# Nanobody mutations against a bacterial DUF559 domain-containing protein

Target, a bacterial DUF559 domain-containing protein: MRQIIPYNPKLKELARQLRNQSTKSEIKLWQFLKGKQLKGYRFNRQKPLLNYIADFYCYELKLVIELNGYSHDFKDGQNRDFKKQQDLERAGLRVVRFTDNDVMDNIEGVVADLERIVNEIEESL

Starting nanobody (VHH), numbered sequentially along the chain: QVQLQESGGGLVQAGGSLRLSCAASGSLPRSYAMGWYRQAPGKQREFVAISSELLNYAAGSVKGRFTISRDNAKNTVYLQMNSLEPEDTAVYYCNVAQRAKRYWGQGTQVTVSA

Folding the sequences together gives this model.
Amino acid sequence: MRQIIPYNPKLKELARQLRNQSTKSEIKLWQFLKGKQLKGYRFNRQKPLLNYIADFYCYELKLVIELNGYSHDFKDGQNRDFKKQQDLERAGLRVVRFTDNDVMDNIEGVVADLERIVNEIEESL
Amino acid sequence: QVQLQESGGGLVQAGGSLRLSCAASGSLPRSYAMGWYRQAPGKQREFVAISSELLNYAAGSVKGRFTISRDNAKNTVYLQMNSLEPEDTAVYYCNVAQRAKRYWGQGTQVTVSA
């Protein structure tokens, strides 16, 4: 049941730039995901998927992790987040979101929730 | 509803070692993480280490010197601190967290003399 998710190739250069310009929360969470630390699963940073760039992606789990700042300063930001999640979910991906504050102020809660999510995905395989 | 009991702090000379313990009790969720933070005088509380079901991780500033481990049967986390330096002097706080809920211990003082 493997599906390769296509992406807009024009996003490749932007993804490279974003990897070089990571936010504090992205850097912090990456310290827990890199090196297959989360149960041996490989995550990629700033992964192009469809017309989007995902903050973190694990192919084996079909799992996207998104870090959103407090970004709901306007309705347009919320609409973009919702459409992105819908499109990725329709492509067969599970999307989970954490705020920058979750990561910066409660990293242990984020890690525990990710572990729960990984266990749920594994049980459905 | 969750109580944390920290122990093992104290005074130690530079280069020495200490082992901190933190036992959790009460209404613990099925999946939770335990961690250590520290706060030096006049500084913000900073992350030190985390132990969860699937991983153990220590902050870069203490990696190689501090090791976190967990005894799930006792709901207890340990922080082995080796090669201590004066800048490690702080109150060390244990916590338990799952997603939106965090519980903190009272803190245990670690003082490293030159």

All structures and binding effects described here were computed, and none were measured.

## Round 1: Y57->W

Binder Y57, in CDR2, had no assignable contacts because the starting template could not be placed reliably on the target. Y57->W was predicted to bind about as tightly and was dropped. The placement remained uncertain.

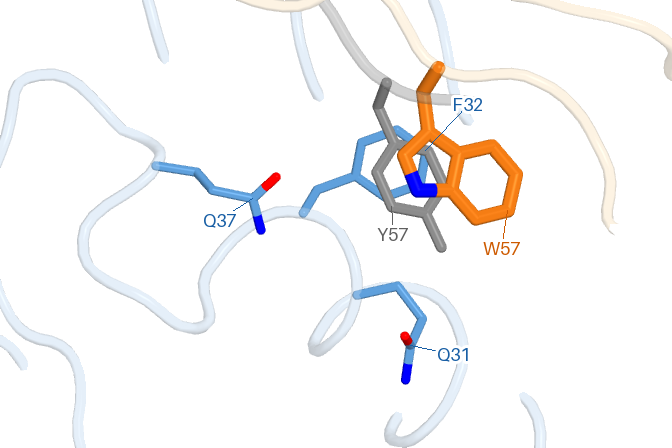
Y57->W near target Q31, F32 and Q37, with the old side chain gray, the new one orange and target residues blue. Throughout, dashed lines are the polar contacts of just the one model drawn; only those that persist from model to model count as bonds in the text.

## Round 2: I50->T

I50->T put a small polar side chain at another CDR2 position without defined contacts. Predicted binding was essentially unchanged, and the template stayed. No reliable pose emerged to explain the result.

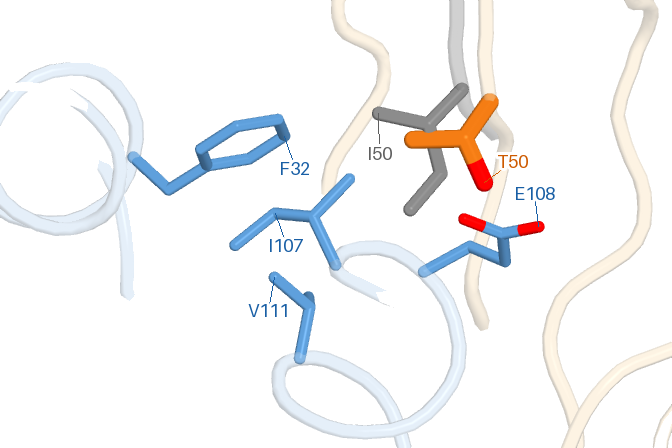
I50->T near target F32, I107, E108 and V111.

## Round 3: L54->F

L54, also in CDR2 and without defined contacts, became phenylalanine. The mutant was predicted to bind far more tightly and became the template. It now had a credible pose, with F54 against target K39 and E115 and its backbone hydrogen-bonded to E115. The broad ring probably anchored the loop on the aliphatic portions of these charged side chains.

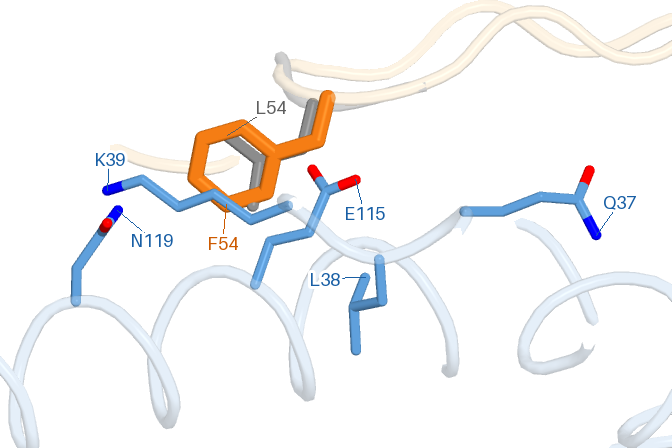
L54->F near target Q37, L38, K39, E115 and N119.

## Round 4: Y57->L

Y57->L replaced a ring that lay against target Q31 and F32. Predicted binding barely moved, so tyrosine stayed. Leucine touched only F32, suggesting that the Q31 contact was dispensable.

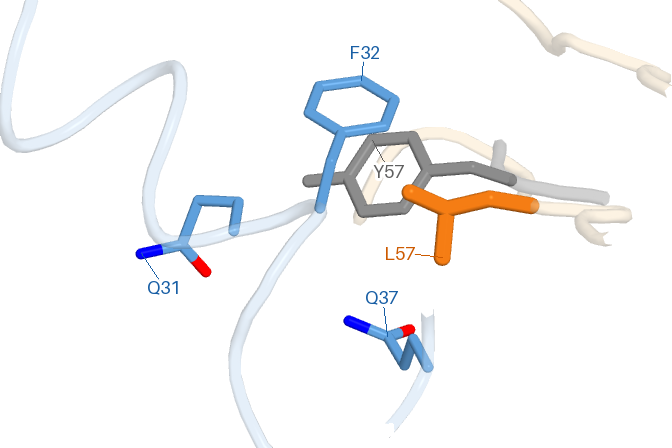
Y57->L near target Q31, F32 and Q37.

## Round 5: E53->R and R99->F

Binder E53 (CDR2) hydrogen-bonded to target N119 and, through its backbone, to the like-charged E115. Binder R99 (CDR3) formed a salt bridge with target D113, packed against F98 and hydrogen-bonded to R97, N106 and G109. The double mutant was predicted to bind more weakly and was discarded. R53 only grazed E115, and F99 retained just packing on D113. The lost polar bonds may have been responsible, but neither mutation was tested alone.

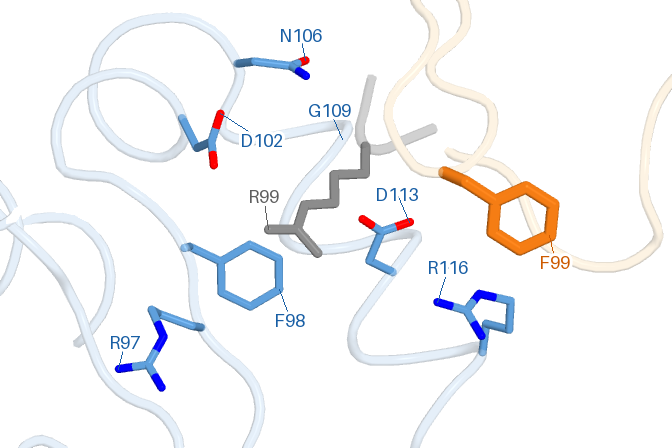
R99->F near target R97, F98, D102, N106, G109, D113 and R116.

## Round 6: R102->Y

Binder R102, in CDR3, formed a salt bridge with target E108 and hydrogen bonds to N106 and the D105 backbone. With R102->Y, the nanobody was predicted to bind far more weakly, and the mutation was rejected. The pose became unreliable, perhaps because a rigid ring fitted poorly where a flexible chain had lain.

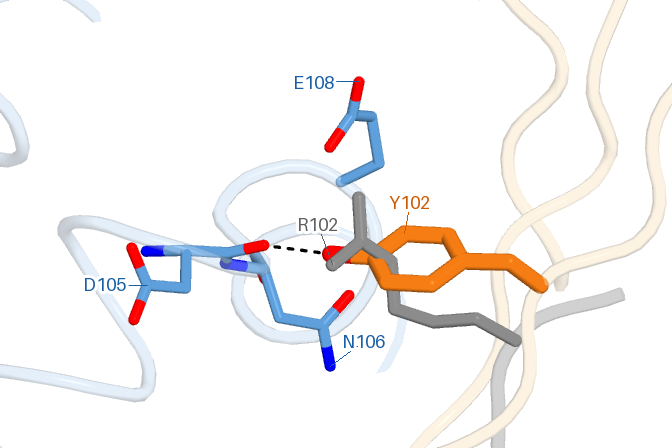
R102->Y near target D105, N106 and E108.

## Round 7: S52->T

S52->T added a methyl group to a CDR2 residue hydrogen-bonded to target E115. The mutant was predicted to bind about as well as the template, which was retained. Threonine kept the bond and added packing on E115, so the shared hydroxyl was probably what mattered.

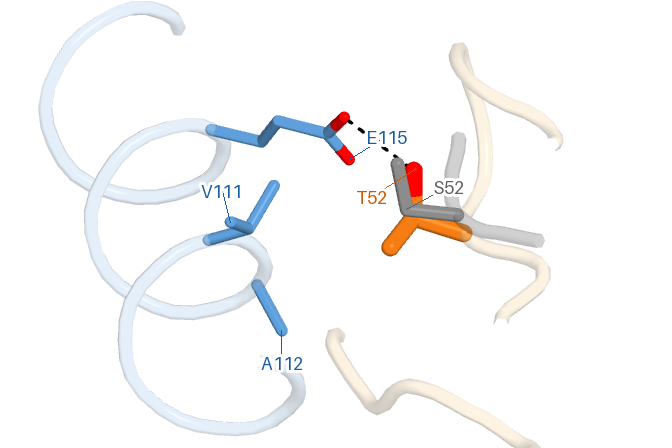
S52->T near target V111, A112 and E115.

## Round 8: Q98->K

Binder Q98, in CDR3, only brushed target N106, G109 and A112. Q98->K made little difference to predicted binding and was not kept. Lysine found no stable partner, consistent with a peripheral position.

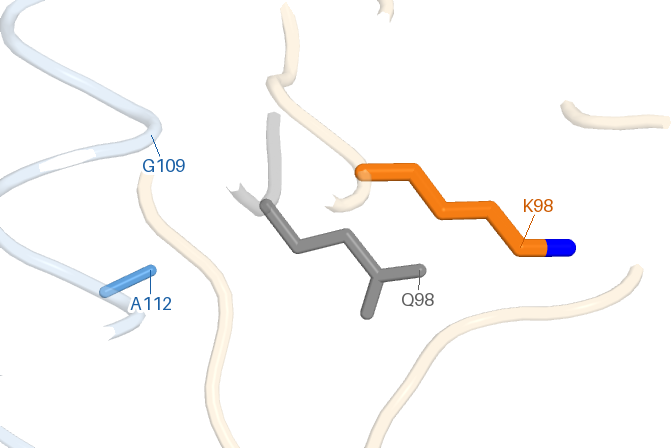
Q98->K near target G109 and A112.

## Round 9: I50->L

I50->L moved the branch point of a side chain packed against target F32, E108 and V111. The resulting template was predicted to bind more tightly than its predecessor. Leucine touched the same residues, so its own contacts did not explain the gain. It may have let CDR2 settle differently, since binder F54 reached target N119 and binder L55 shifted from F32 to Q37.

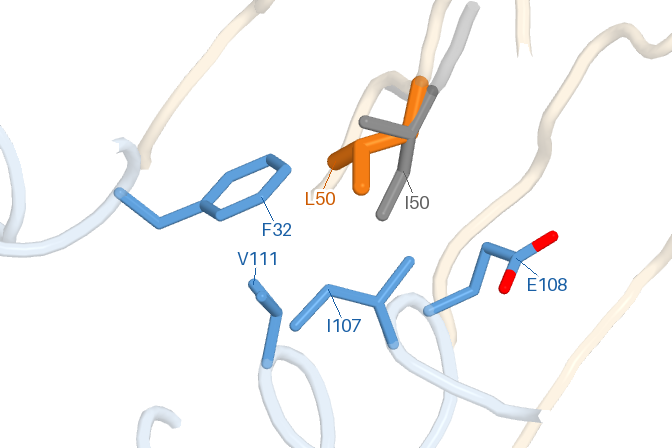
I50->L near target F32, I107, E108 and V111.

## Round 10: S31->F

Binder S31, in CDR1, rested against target R116. S31->F was predicted to tighten binding and was carried forward. The ring spread across target E115, R116 and N119, and this broader coverage of the helix apparently outweighed the loss of binder E53's hydrogen bond to N119.

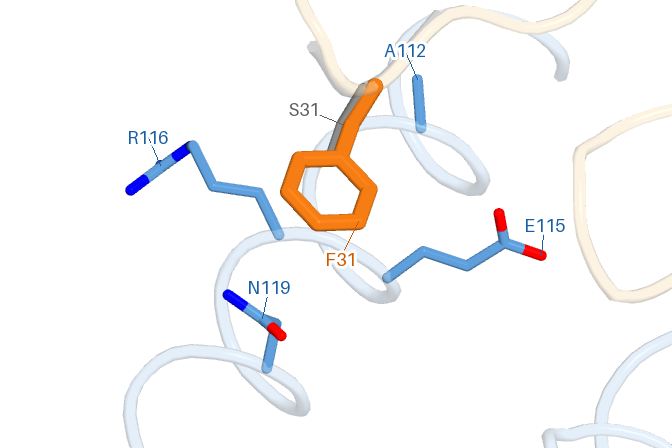
S31->F near target A112, E115, R116 and N119.

## Round 11: Y57->W and R102->L

Binder Y57 lay against target Q31 and F32, while R102 held its polar bonds to target D105, N106 and E108. Mutated together, they gave a design predicted to bind more tightly, which became the template. W57 kept tyrosine's partners, L102 packed against N106 and E108, and binder framework residue F47 gained target K28 and I107.

Neither mutation could be credited alone, since the earlier Y57->W test lacked a reliable pose. The salt bridge was evidently dispensable here, suggesting that tyrosine's problem at 102 had been shape more than lost charge.

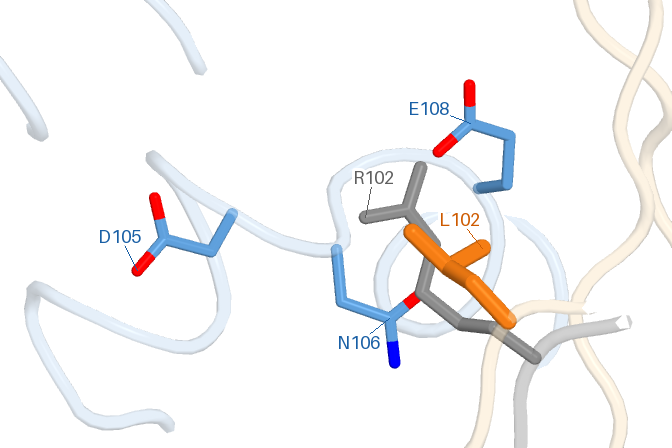
R102->L near target D105, N106 and E108.

## Round 12: L55->Y

L55->Y enlarged a CDR2 side chain that touched target F32 and Q37. Weaker binding was predicted, and leucine stayed. Tyrosine added packing on L38 and V111 and a hydrogen bond to the F32 backbone, but binder F47 lost target K28, F32 and I107. The ring may have tilted the framework away from the target.

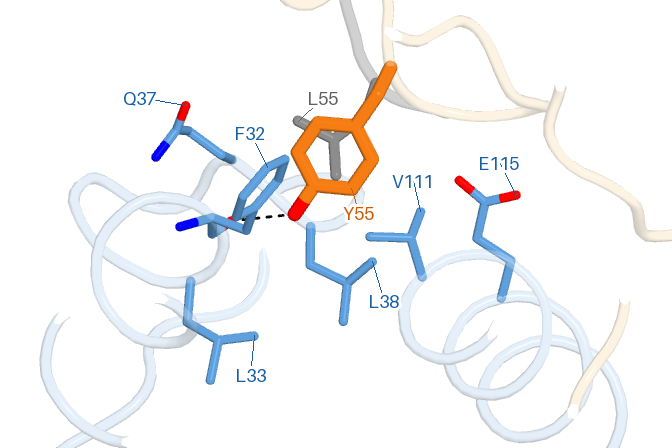
L55->Y near target F32, L33, Q37, L38, V111 and E115.

## Round 13: G35->S

Binder G35, in CDR1, made only glancing contact with target E108. G35->S left predicted binding about level and was not adopted. Serine hydrogen-bonded to E108, perhaps redundantly, as binder Y37 and N95 already did so.

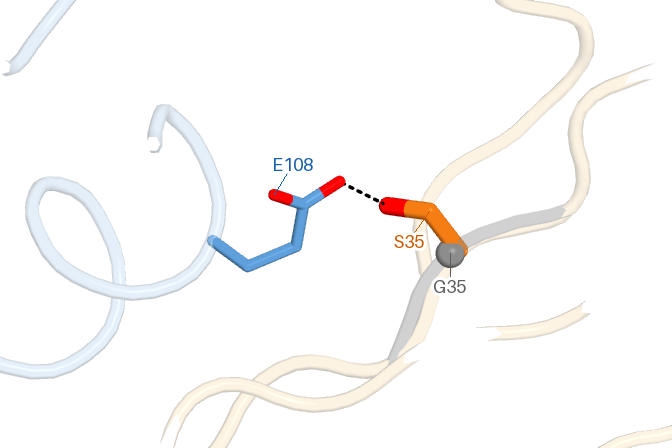
G35->S near target E108.

## Round 14: F54->Y

F54->Y added a hydroxyl to the ring lying against target K39 and E115. The mutant was predicted to bind comparably, so the template stood. Tyrosine preserved these contacts and the backbone bond to E115, and also reached L38. Either ring seemed sufficient.

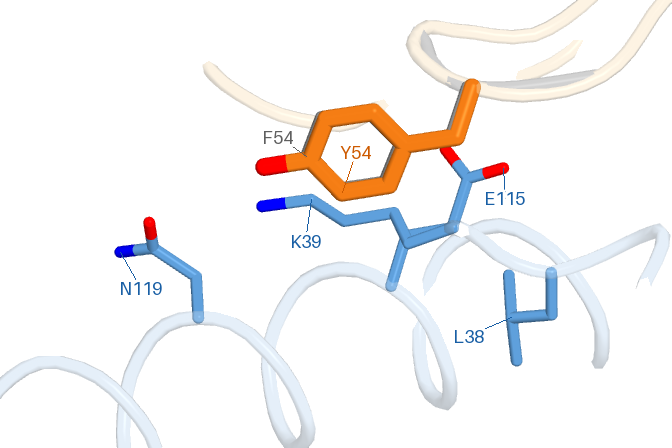
F54->Y near target L38, K39, E115 and N119.

## Round 15: A33->V

Binder A33, in CDR1, sat against target E108. A33->V was predicted to weaken binding and was set aside. Valine additionally reached V111 and A112, but binder L50 lost target E108 and V111, and binder F47 lost K28. The branched side chain probably crowded a tight space.

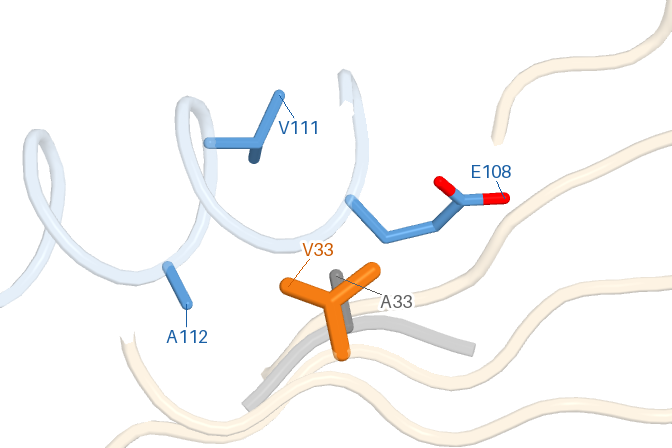
A33->V near target E108, V111 and A112.

## Round 16: L55->M

L55->M placed a longer, unbranched chain at the position touching target F32 and Q37. Predicted binding was much the same, and the template was unchanged. Methionine extended to L38 and V111, while binder F47 lost target K28 and binder F54 lost its bond to E115. Flexibility may have made it easier to accommodate than tyrosine.

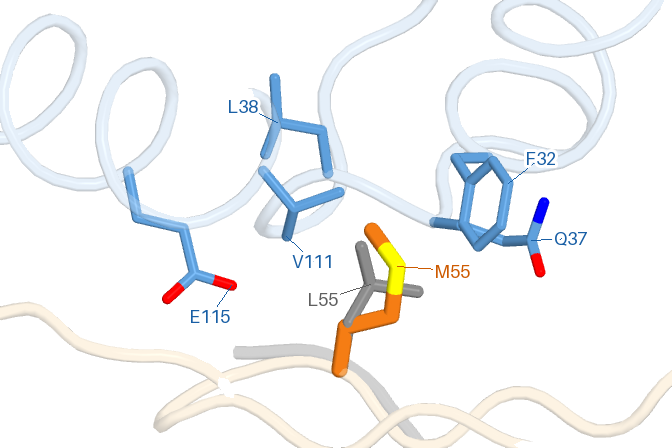
L55->M near target F32, Q37, L38, V111 and E115.

## Final design

The best design, from round 11, carried S31->F, I50->L, L54->F, Y57->W and R102->L. It had a confidently modelled interface and was predicted to bind far more tightly than the starting nanobody.

Final sequence: QVQLQESGGGLVQAGGSLRLSCAASGSLPRFYAMGWYRQAPGKQREFVALSSEFLNWAAGSVKGRFTISRDNAKNTVYLQMNSLEPEDTAVYYCNVAQRAKLYWGQGTQVTVSA

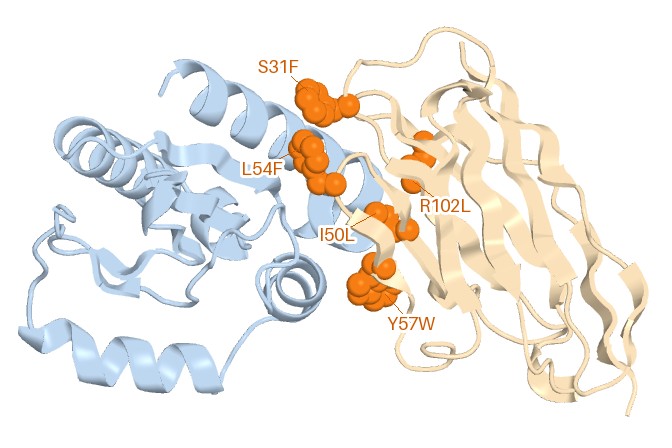
The final complex, with the target pale blue, the binder pale orange and side chains differing from the start as orange spheres.

## What the target wants from a binder

The predictions favored hydrophobic coverage of a largely helical, often charged surface. This meant an aromatic ring at binder position 54 against target K39 and E115, and phenylalanine at 31 across E115, R116 and N119. Around target F32, they favored leucine at 50 and leucine or methionine at 55, alongside framework F47. Tryptophan at 57 and leucine at 102 were favored as a pair.

The target's glutamates anchored the modelled hydrogen bonds. E108 paired with binder Y37 and N95, and E115 with a hydroxyl at 52 and the backbone of 53 and 54.

The predictions disfavored tyrosine at 55 or 102, valine in place of the small A33, and E53->R combined with R99->F. Extra contacts did not improve predicted binding when the added bulk displaced neighboring binder residues from the target.